# Mutating an antibody Fv against an Archaeoglobi PRC-barrel protein

The target is a PRC-barrel domain-containing protein from Archaeoglobi.

Target sequence: MEMICKFVVKDGKIIGESIDVFENNLIVKSGSDFIGIPLESVVEVDKERITVKDFDESLAKEVGKKWMVEKSKPVSLEELEKMGL

Starting Fv, numbered sequentially along each chain: VH: DVQLQESGPSLVKPSQTLSLTCSVTGDPETIFLWSWIRKFPGNRLEYMGYVDFDGDTDYNPSLKSRISITRDTSKNQYYLDLNSVTTEDTATYYCANDFFRYWGQGTLVTVSA VL: DIVLTQSPATLSVTPGNSVSLSCRASQSVAKFLHWYQQKSHESPRLLIKYGNMTKSGIPSRFRGRGRGTRFRLSINSVETEDFGMYFCQQDGVLPDTFGGGTKLEIK

Co-folded model of the target and the binder:
Amino acid sequence: MEMICKFVVKDGKIIGESIDVFENNLIVKSGSDFIGIPLESVVEVDKERITVKDFDESLAKEVGKKWMVEKSKPVSLEELEKMGL
Amino acid sequence: DVQLQESGPSLVKPSQTLSLTCSVTGDPETIFLWSWIRKFPGNRLEYMGYVDFDGDTDYNPSLKSRISITRDTSKNQYYLDLNSVTTEDTATYYCANDFFRYWGQGTLVTVSA
Amino acid sequence: DIVLTQSPATLSVTPGNSVSLSCRASQSVAKFLHWYQQKSHESPRLLIKYGNMTKSGIPSRFRGRGRGTRFRLSINSVETEDFGMYFCQQDGVLPDTFGGGTKLEIK
Repeated sequence: MEMICKFVVKDGKIIGESIDVFENNLIVKSGSDFIGIPLESVVEVDKERITVKDFDESLAKEVGKKWMVEKSKPVSLEELEKMGL
Repeated sequence: DVQLQESGPSLVKPSQTLSLTCSVTGDPETIFLWSWIRKFPGNRLEYMGYVDFDGDTDYNPSLKSRISITRDTSKNQYYLDLNSVTTEDTATYYCANDFFRYWGQGTLVTVSA
Repeated sequence: DIVLTQSPATLSVTPGNSVSLSCRASQSVAKFLHWYQQKSHESPRLLIKYGNMTKSGIPSRFRGRGRGTRFRLSINSVETEDFGMYFCQQDGVLPDTFGGGTKLEIK
């Protein structure tokens, strides 16, 4: 089941959209913020939604920051050309 | 399906406040995030800001002193107020929701004396 | 602010041919680049999210690629209903910004 580009739902409310899986966390874009929700907190995955149970919000924000650092690392022009971009 | 419709005046005088309403119809499951975007003559698009389900906002810094985005969840309506408009604010205004998955049809607002 | 530079500004094509539209970001936006189509007198329509994820209901002739600063939208075998404006948009670095657009027109 695809884990990316789905609405992430907690307590019947959409809290963001799934954008990546990183170090056993679901990365969720919530407005301008990024958070990482442990995969163990995922309760259900369907075609358009991922339902999560409660998670540590402070830790989730820390995971989101770590993910941003890892994904924002510079990609050289040489590397982009090797990817055919 | 969710449908969005902008409404409000098509003509606003300089120095006034531009006020628009976005009405949502259809069968939305959960409203998360509501955005306003505008398209200037010449096809340049500008993100204006959003309000989320908690009422928290994020505004484009270029508009921050003049913009207010609010919501009334009981009416499924979202509002844009842009203060102290000039002719440079003439644009087609769009509401959009949930990471720009759904867009309204747009409403042209002309700012003219 | 992140500047998204789309090229070419205008692309003339005969239906049946394939095209590739470019969007380049002034700094990395990771995979947070999205593509929209806007036909005359219509609202924007989301085609592709996160560089390469085609939205449900979008024809398979539309494909996206890219990461970081370089992104492309390909349209395989252009159909007459495909003519219009194409915009890229990023939401990886605040504030969200849009490219200047590529006009796809009949040759």

All structures and binding effects described here are computed, not measured.

## Heavy Phe32Glu/Arg101Phe

Heavy Phe32, in CDR-H1, rests on target Ile14, Ile15, Gly16 and Ser30. Heavy Arg101, in CDR-H3, lies against target Phe7 and forms a salt bridge with Glu17. The mutant is predicted to lose affinity, so the starting Fv remains the working design. No reliable pose emerges, but placing a charge on a largely nonpolar patch and removing a salt bridge could both be costly.

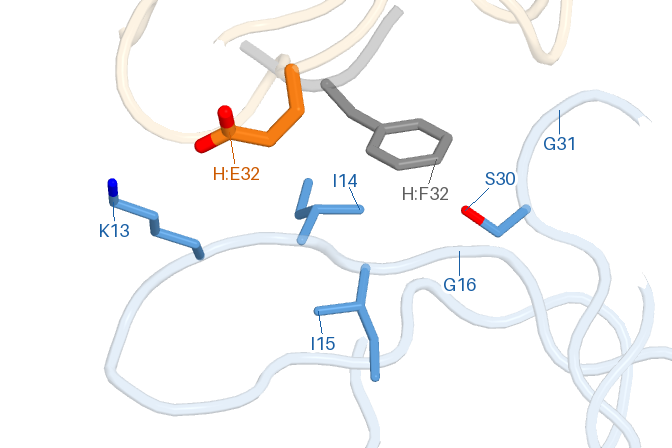
Heavy Phe32Glu near target Ile14, Ile15, Gly16 and Ser30, with the old side chain gray, the new one orange and target residues blue. Only one of the repeated predictions is pictured each time, with dashes for its possible hydrogen bonds; the text goes by what most predictions agree on, which may be fewer bonds.

## Heavy Thr30Ser/Leu33Val

In CDR-H1, Thr30 packs against target Ile14 and Leu33 grazes target Gly31. The mutant's modelled hold is neither firmer nor looser than the working design's, and it is not adopted. Ser30 only brushes the isoleucine and Val33 has no lasting contact, suggesting that the original contacts contribute little.

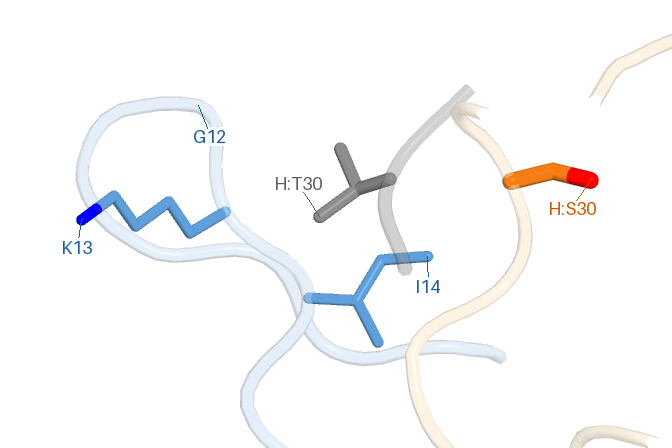
Heavy Thr30Ser beside target Lys13 and Ile14.

## Heavy Asp98Gly/Phe99Tyr

In CDR-H3, Asp98 sits against target Phe7, while Phe99 covers target Gly16, Glu17 and Lys29. Together these mutations presumably make a superior binder, which becomes the working design. Tyr99 keeps its packing on target Glu17 and Lys29 and adds hydrogen bonds to the backbone of Lys29 and Gly31. Gly98 scarcely reaches target Phe7. The new bonds may help, as may removing a carboxylate from a nonpolar ring.

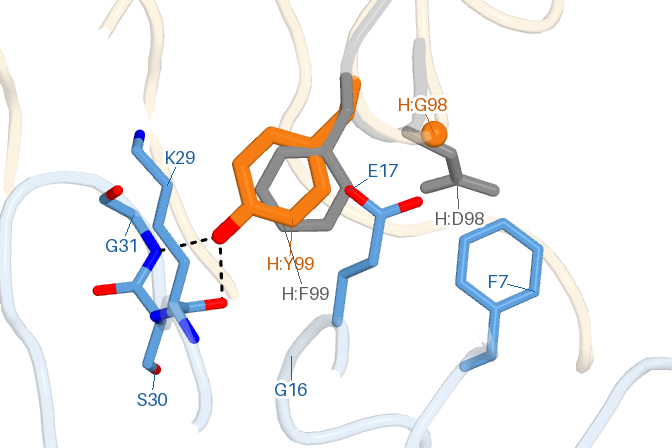
Heavy Asp98Gly/Phe99Tyr among target Phe7, Glu17, Lys29 and Gly31.

## Light Lys31Gln/Lys49Tyr

Lys31, in CDR-L1, pairs with target Asp20 and hydrogen-bonds to the Ile19 backbone. Framework Lys49 touches target Cys5 and pairs with Glu17. The computed effect on binding is unfavorable, and both lysines stay. The mutant's pose is uncertain, but neutral side chains cannot replace two salt bridges to this acidic strand region, a plausible cause of the loss.

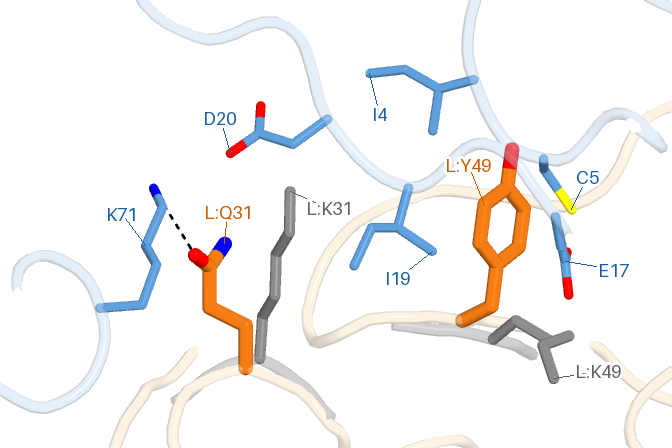
Light Lys31Gln/Lys49Tyr near target Cys5, Glu17, Ile19 and Asp20.

## Heavy Phe32Tyr/light Phe32Leu

Heavy Phe32 now touches target Ile14. Light Phe32, in CDR-L1, meets a hydrophobic cluster of target Ile19, Phe34 and Trp67. The mutant's predicted affinity comes out far ahead, and it becomes the working design. Both new residues keep the same partners, and light Arg67 gains a hydrogen bond to the backbone of target Lys71. Leucine may fit the cluster better than a rigid ring, but the contacts neither explain so large a gain nor assign it to one mutation.

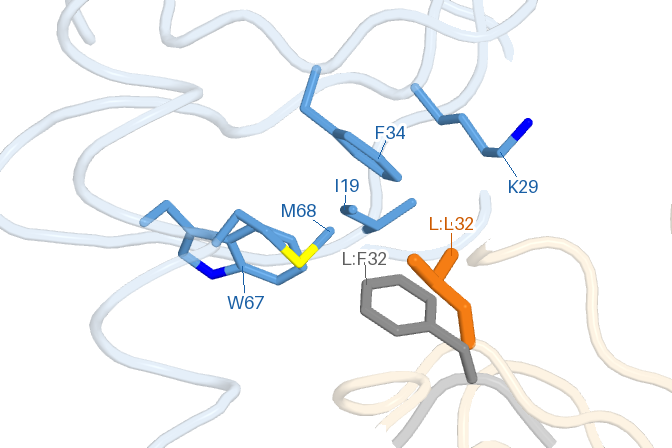
Light Phe32Leu against target Ile19, Phe34 and Trp67.

## Heavy Tyr99Val/light Leu32Ile

Heavy Tyr99 lies over target Phe7, Gly16 and Glu17 and bonds to the Lys29 backbone. Light Leu32 occupies the hydrophobic cluster. Following these mutations, the Fv is expected to bind much less tightly, and neither is kept. Val99 retains only target Glu17, and Ile32 loses target Ile19. Both replacements branch at the beta carbon, which may limit their reach toward the target.

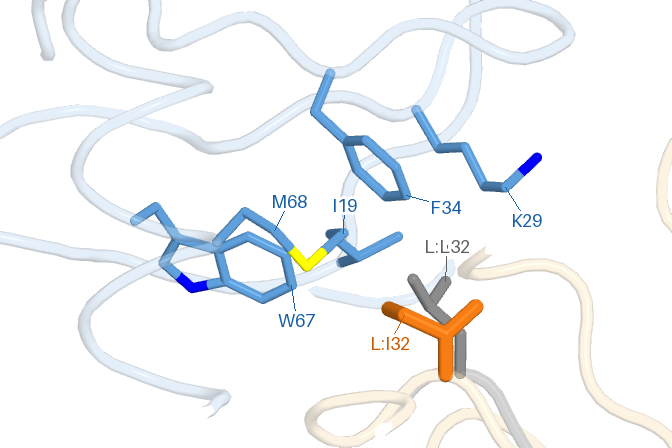
Light Leu32Ile with target Ile19, Phe34 and Trp67.

## Heavy Tyr32Phe/light Tyr50Pro

Heavy Tyr32 contacts target Ile14. Light Tyr50, in CDR-L2, spans target Cys5, Glu17 and Ile19 and hydrogen-bonds to the glutamate. The mutant is predicted to lose much of its affinity and is discarded. Phe32 keeps target Ile14 and adds Phe7, whereas Pro50 merely grazes target Cys5. Losing the ring at light 50 is the likelier cause, although the heavy-chain reversion may contribute.

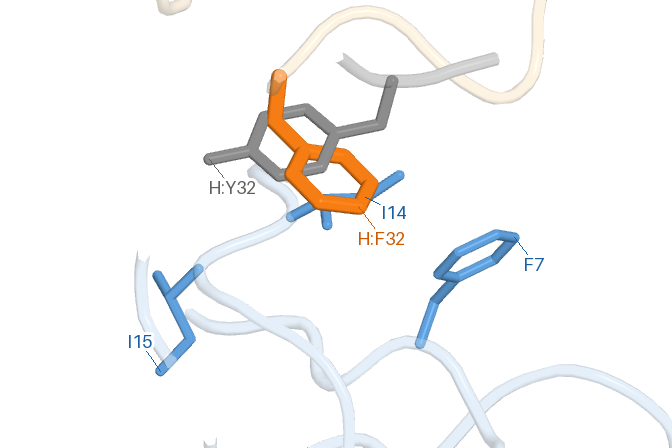
Heavy Tyr32Phe near target Phe7, Ile14 and Ile15.

## Light Asp91Gln/Gly92Glu

In CDR-L3, Asp91 lies against target Lys29 and Gly92 just reaches target Phe34. Judged against the working design, the mutant's modelled hold is far looser, so it is set aside. Gln91 has little contact with the lysine, and Glu92 presses on target Met68. The negative charge has moved from a complementary partner to nonpolar surroundings, probably a poor exchange.

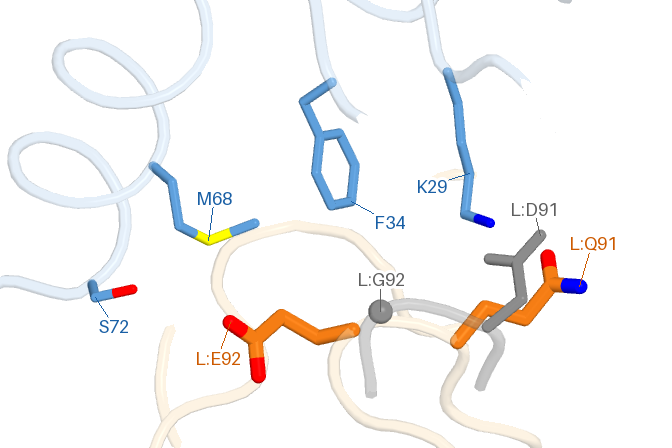
Light Asp91Gln/Gly92Glu near target Lys29, Phe34 and Met68.

## Heavy Tyr32Trp/Arg101Lys

Tyr32 rests on target Ile14. Arg101 engages the target three ways, through the Cys5 backbone, the Phe7 ring and the Glu17 carboxylate. The mutant is presumably an inferior binder, and the working design stands. Trp32 spreads over target Phe7, Ile14, Gly16 and Ser30, but Lys101 loses all three interactions, and heavy Glu29 loses its salt bridge to target Arg49. Charge alone seems insufficient at position 101, where arginine's flat guanidinium group can pack and donate several hydrogen bonds at once.

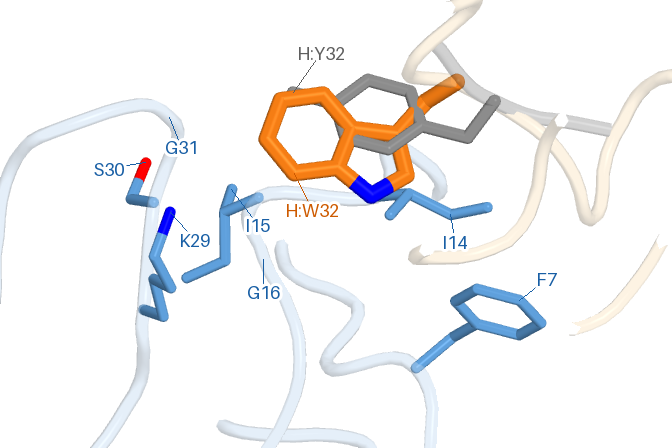
Heavy Tyr32Trp over target Phe7, Ile14, Gly16 and Ser30.

## Heavy Ile31Leu/Arg101Leu

Ile31, in CDR-H1, skims target Ile14, while Arg101 holds target Cys5, Phe7 and Glu17. The predicted effect is unfavorable for binding, and the mutations are dropped. Leu31 is as peripheral as its predecessor, and Leu101 makes no persistent contact. Phenylalanine, lysine and leucine at 101 have each accompanied a loss, which implicates the missing arginine.

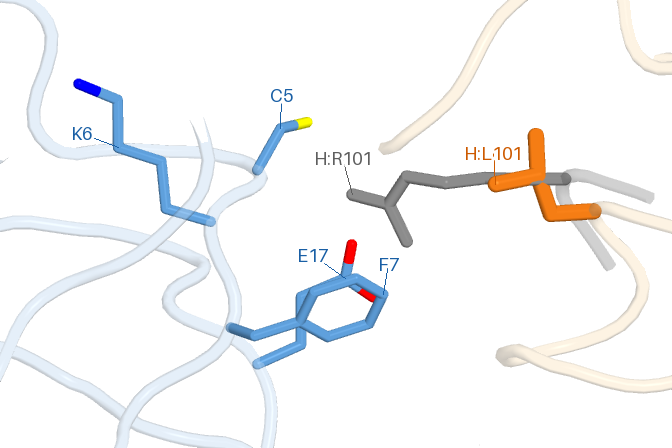
Heavy Arg101Leu near target Cys5, Phe7 and Glu17.

## Light Asp91Gly/Gly92Ser

Asp91 adjoins target Lys29, and Gly92 sits at the edge of target Phe34. The mutant's computed affinity comes out behind, leaving the working design unchanged. Gly91 hardly touches the lysine, Ser92 only brushes target Phe34 and Met68, and heavy Tyr99 loses its bond to the target Lys29 backbone. As with Asp91Gln, removing the acid beside the lysine is a likely cost.

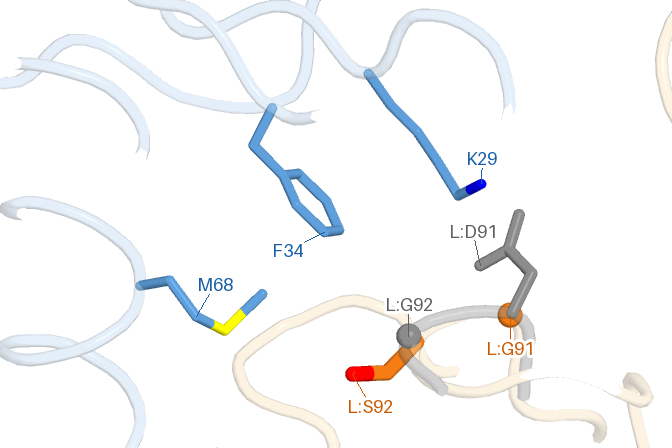
Light Asp91Gly/Gly92Ser beside target Lys29, Phe34 and Met68.

## Heavy Phe53Met/Gly98Arg

Phe53, in CDR-H2, packs against target Lys13 and Ile14, while Gly98 has only slight contact with target Phe7. With these mutations the Fv is expected to bind far less tightly, so neither is retained. Met53 keeps just a trace of contact with the isoleucine, and Arg98 brings positive charge close to target Lys29. Heavy Tyr99 loses its backbone bond to that lysine, and light Lys49 its salt bridge to target Glu17. Repulsion and crowding may combine with the lost aromatic packing.

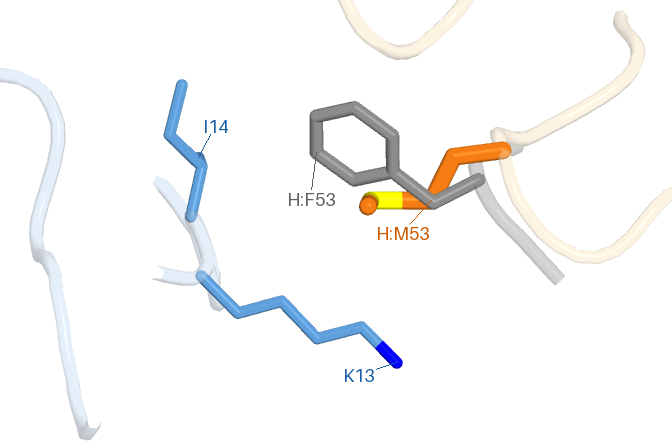
Heavy Phe53Met next to target Lys13 and Ile14.

## Heavy Glu29Val/light Leu32Ile

Heavy Glu29, in CDR-H1, forms a salt bridge with target Arg49, and light Leu32 contacts target Ile19, Phe34 and Trp67. The mutant is predicted to lose affinity and is not carried forward. Val29 has no stable partner. Ile32 picks up target Lys29 but again misses Ile19, suggesting that side-chain shape matters here as well as hydrophobicity. The lost salt bridge could also account for the decline.

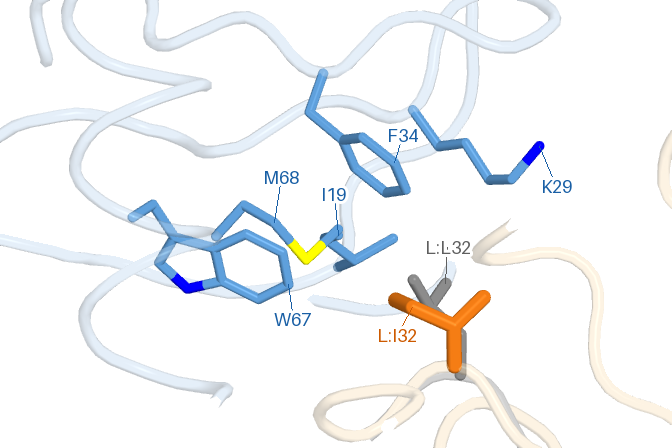
Light Leu32Ile among target Ile19, Lys29, Phe34 and Trp67.

## Heavy Tyr32Gly/light Leu94Pro

Heavy Tyr32 leans on target Ile14, and light Leu94, in CDR-L3, on target Ser32. The mutant's modelled hold is about as firm as that of the working design, which is retained. Gly32 makes no steady contact, and Pro94 scarcely meets the serine. Both original side chains therefore appear dispensable, hinting that light Phe32Leu supplied much of the gain when it was paired with heavy Phe32Tyr.

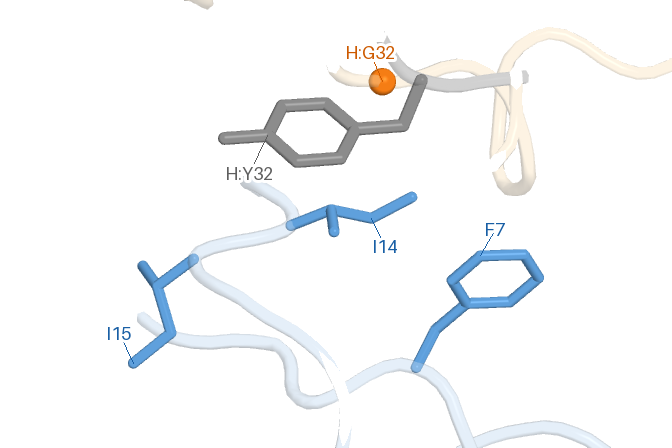
Heavy Tyr32Gly near target Phe7, Ile14 and Ile15.

## Light Thr54Leu/Gly92Phe

Thr54, in CDR-L2, has no regular contact with the target, and Gly92 only grazes target Phe34. The pair presumably yields a superior binder, and this mutant becomes the working design. Leu54 remains out of contact, while Phe92 packs against target Phe34 and the helical residues Trp67, Met68 and Lys71. The ring probably buries nonpolar surface that glycine, serine and glutamate cover poorly, though an indirect contribution from Leu54 cannot be excluded.

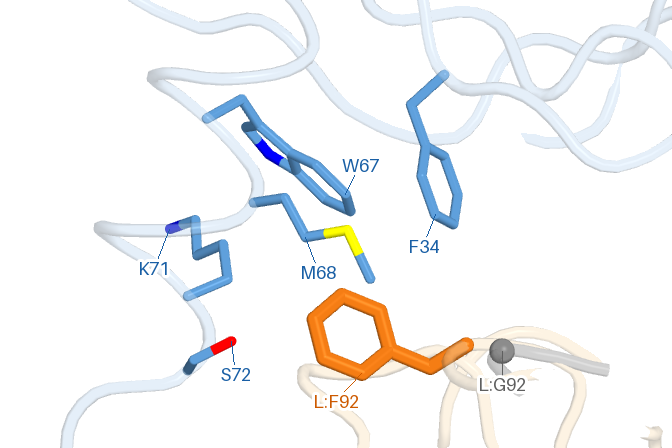
Light Gly92Phe against target Phe34, Trp67, Met68 and Lys71.

## Heavy Gly98Arg/light Phe92Ala

Heavy Gly98 lies at the margin of target Phe7, and light Phe92 covers target Phe34, Trp67, Met68 and Lys71. The computed effect is strongly unfavorable, and the mutant is rejected. Arg98 again approaches target Lys29, Ala92 keeps only a faint contact with target Phe34, and the pose shifts. Charge repulsion and the vacated hydrophobic patch probably both contribute.

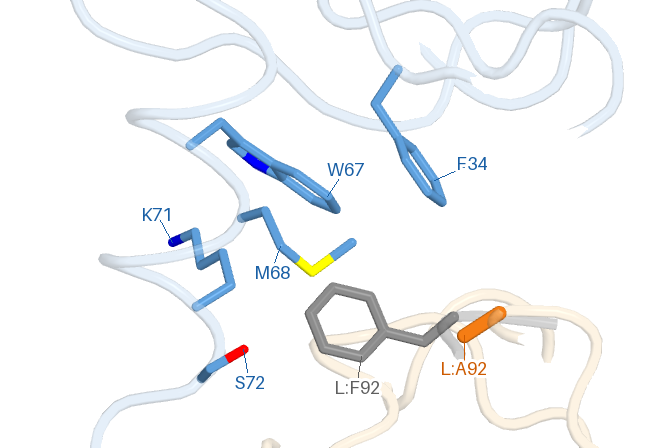
Light Phe92Ala facing target Phe34, Trp67, Met68 and Lys71.

## Heavy Tyr99Lys/light Tyr50Phe

Heavy Tyr99 covers target Phe7, Gly16 and Glu17 and bonds to the backbone of Glu17 and Lys29. Light Tyr50 spans target Ile4, Cys5, Glu17 and Ile19, hydrogen-bonding to the glutamate. The mutant's predicted affinity comes out about even, so the working design stays. Phe50 keeps most of the packing, suggesting that the ring matters more than its hydroxyl. Lys99 sits near the like charge of target Lys29, which now forms a salt bridge with light Asp91. That may compensate, but the contacts do not fully explain why lysine is tolerated.

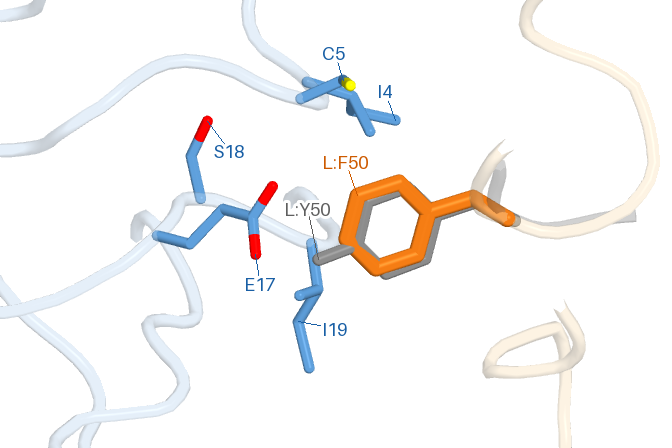
Light Tyr50Phe over target Cys5, Glu17 and Ile19.

## The final design and what the target favors

The best design carries heavy Phe32Tyr/Asp98Gly/Phe99Tyr and light Phe32Leu/Thr54Leu/Gly92Phe. It is predicted to bind far better than the starting Fv, through a confidently modelled interface.

Final sequence: VH: DVQLQESGPSLVKPSQTLSLTCSVTGDPETIYLWSWIRKFPGNRLEYMGYVDFDGDTDYNPSLKSRISITRDTSKNQYYLDLNSVTTEDTATYYCANGYFRYWGQGTLVTVSA VL: DIVLTQSPATLSVTPGNSVSLSCRASQSVAKLLHWYQQKSHESPRLLIKYGNMLKSGIPSRFRGRGRGTRFRLSINSVETEDFGMYFCQQDFVLPDTFGGGTKLEIK

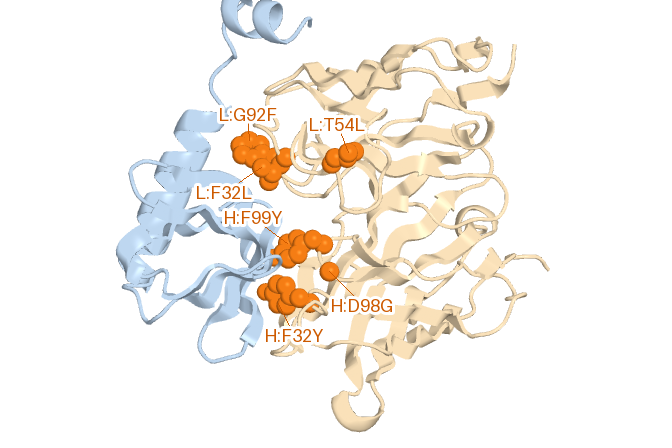
The final complex, with the target pale blue, the binder pale orange and side chains that differ from the start shown as orange spheres.

Because the mutations came in pairs, individual preferences are inferences. The predictions favor nonpolar cover for target Ile19, Phe34, Trp67 and Met68, with leucine at light 32 and phenylalanine at light 92. They also favor an aromatic ring at light 50, over target Cys5, Glu17 and Ile19. Tyrosine suits heavy 99, although lysine appears tolerable, while heavy 30, 32 and 33 and light 94 seem to accept smaller residues.

Around this core, the models favor complementary charges: heavy Arg101 and light Lys49 at target Glu17, light Asp91 beside target Lys29, and heavy Glu29 at target Arg49. Light framework arginines 65, 67, 70 and 72 also contact the target's C-terminal segment, though their importance is untested.

The predictions argue against arginine at heavy 98, where glycine serves well, and against replacing heavy Arg101, even with lysine. They also disfavor isoleucine at light 32, valine at heavy 99, proline at light 50, and a small or acidic residue at light 92.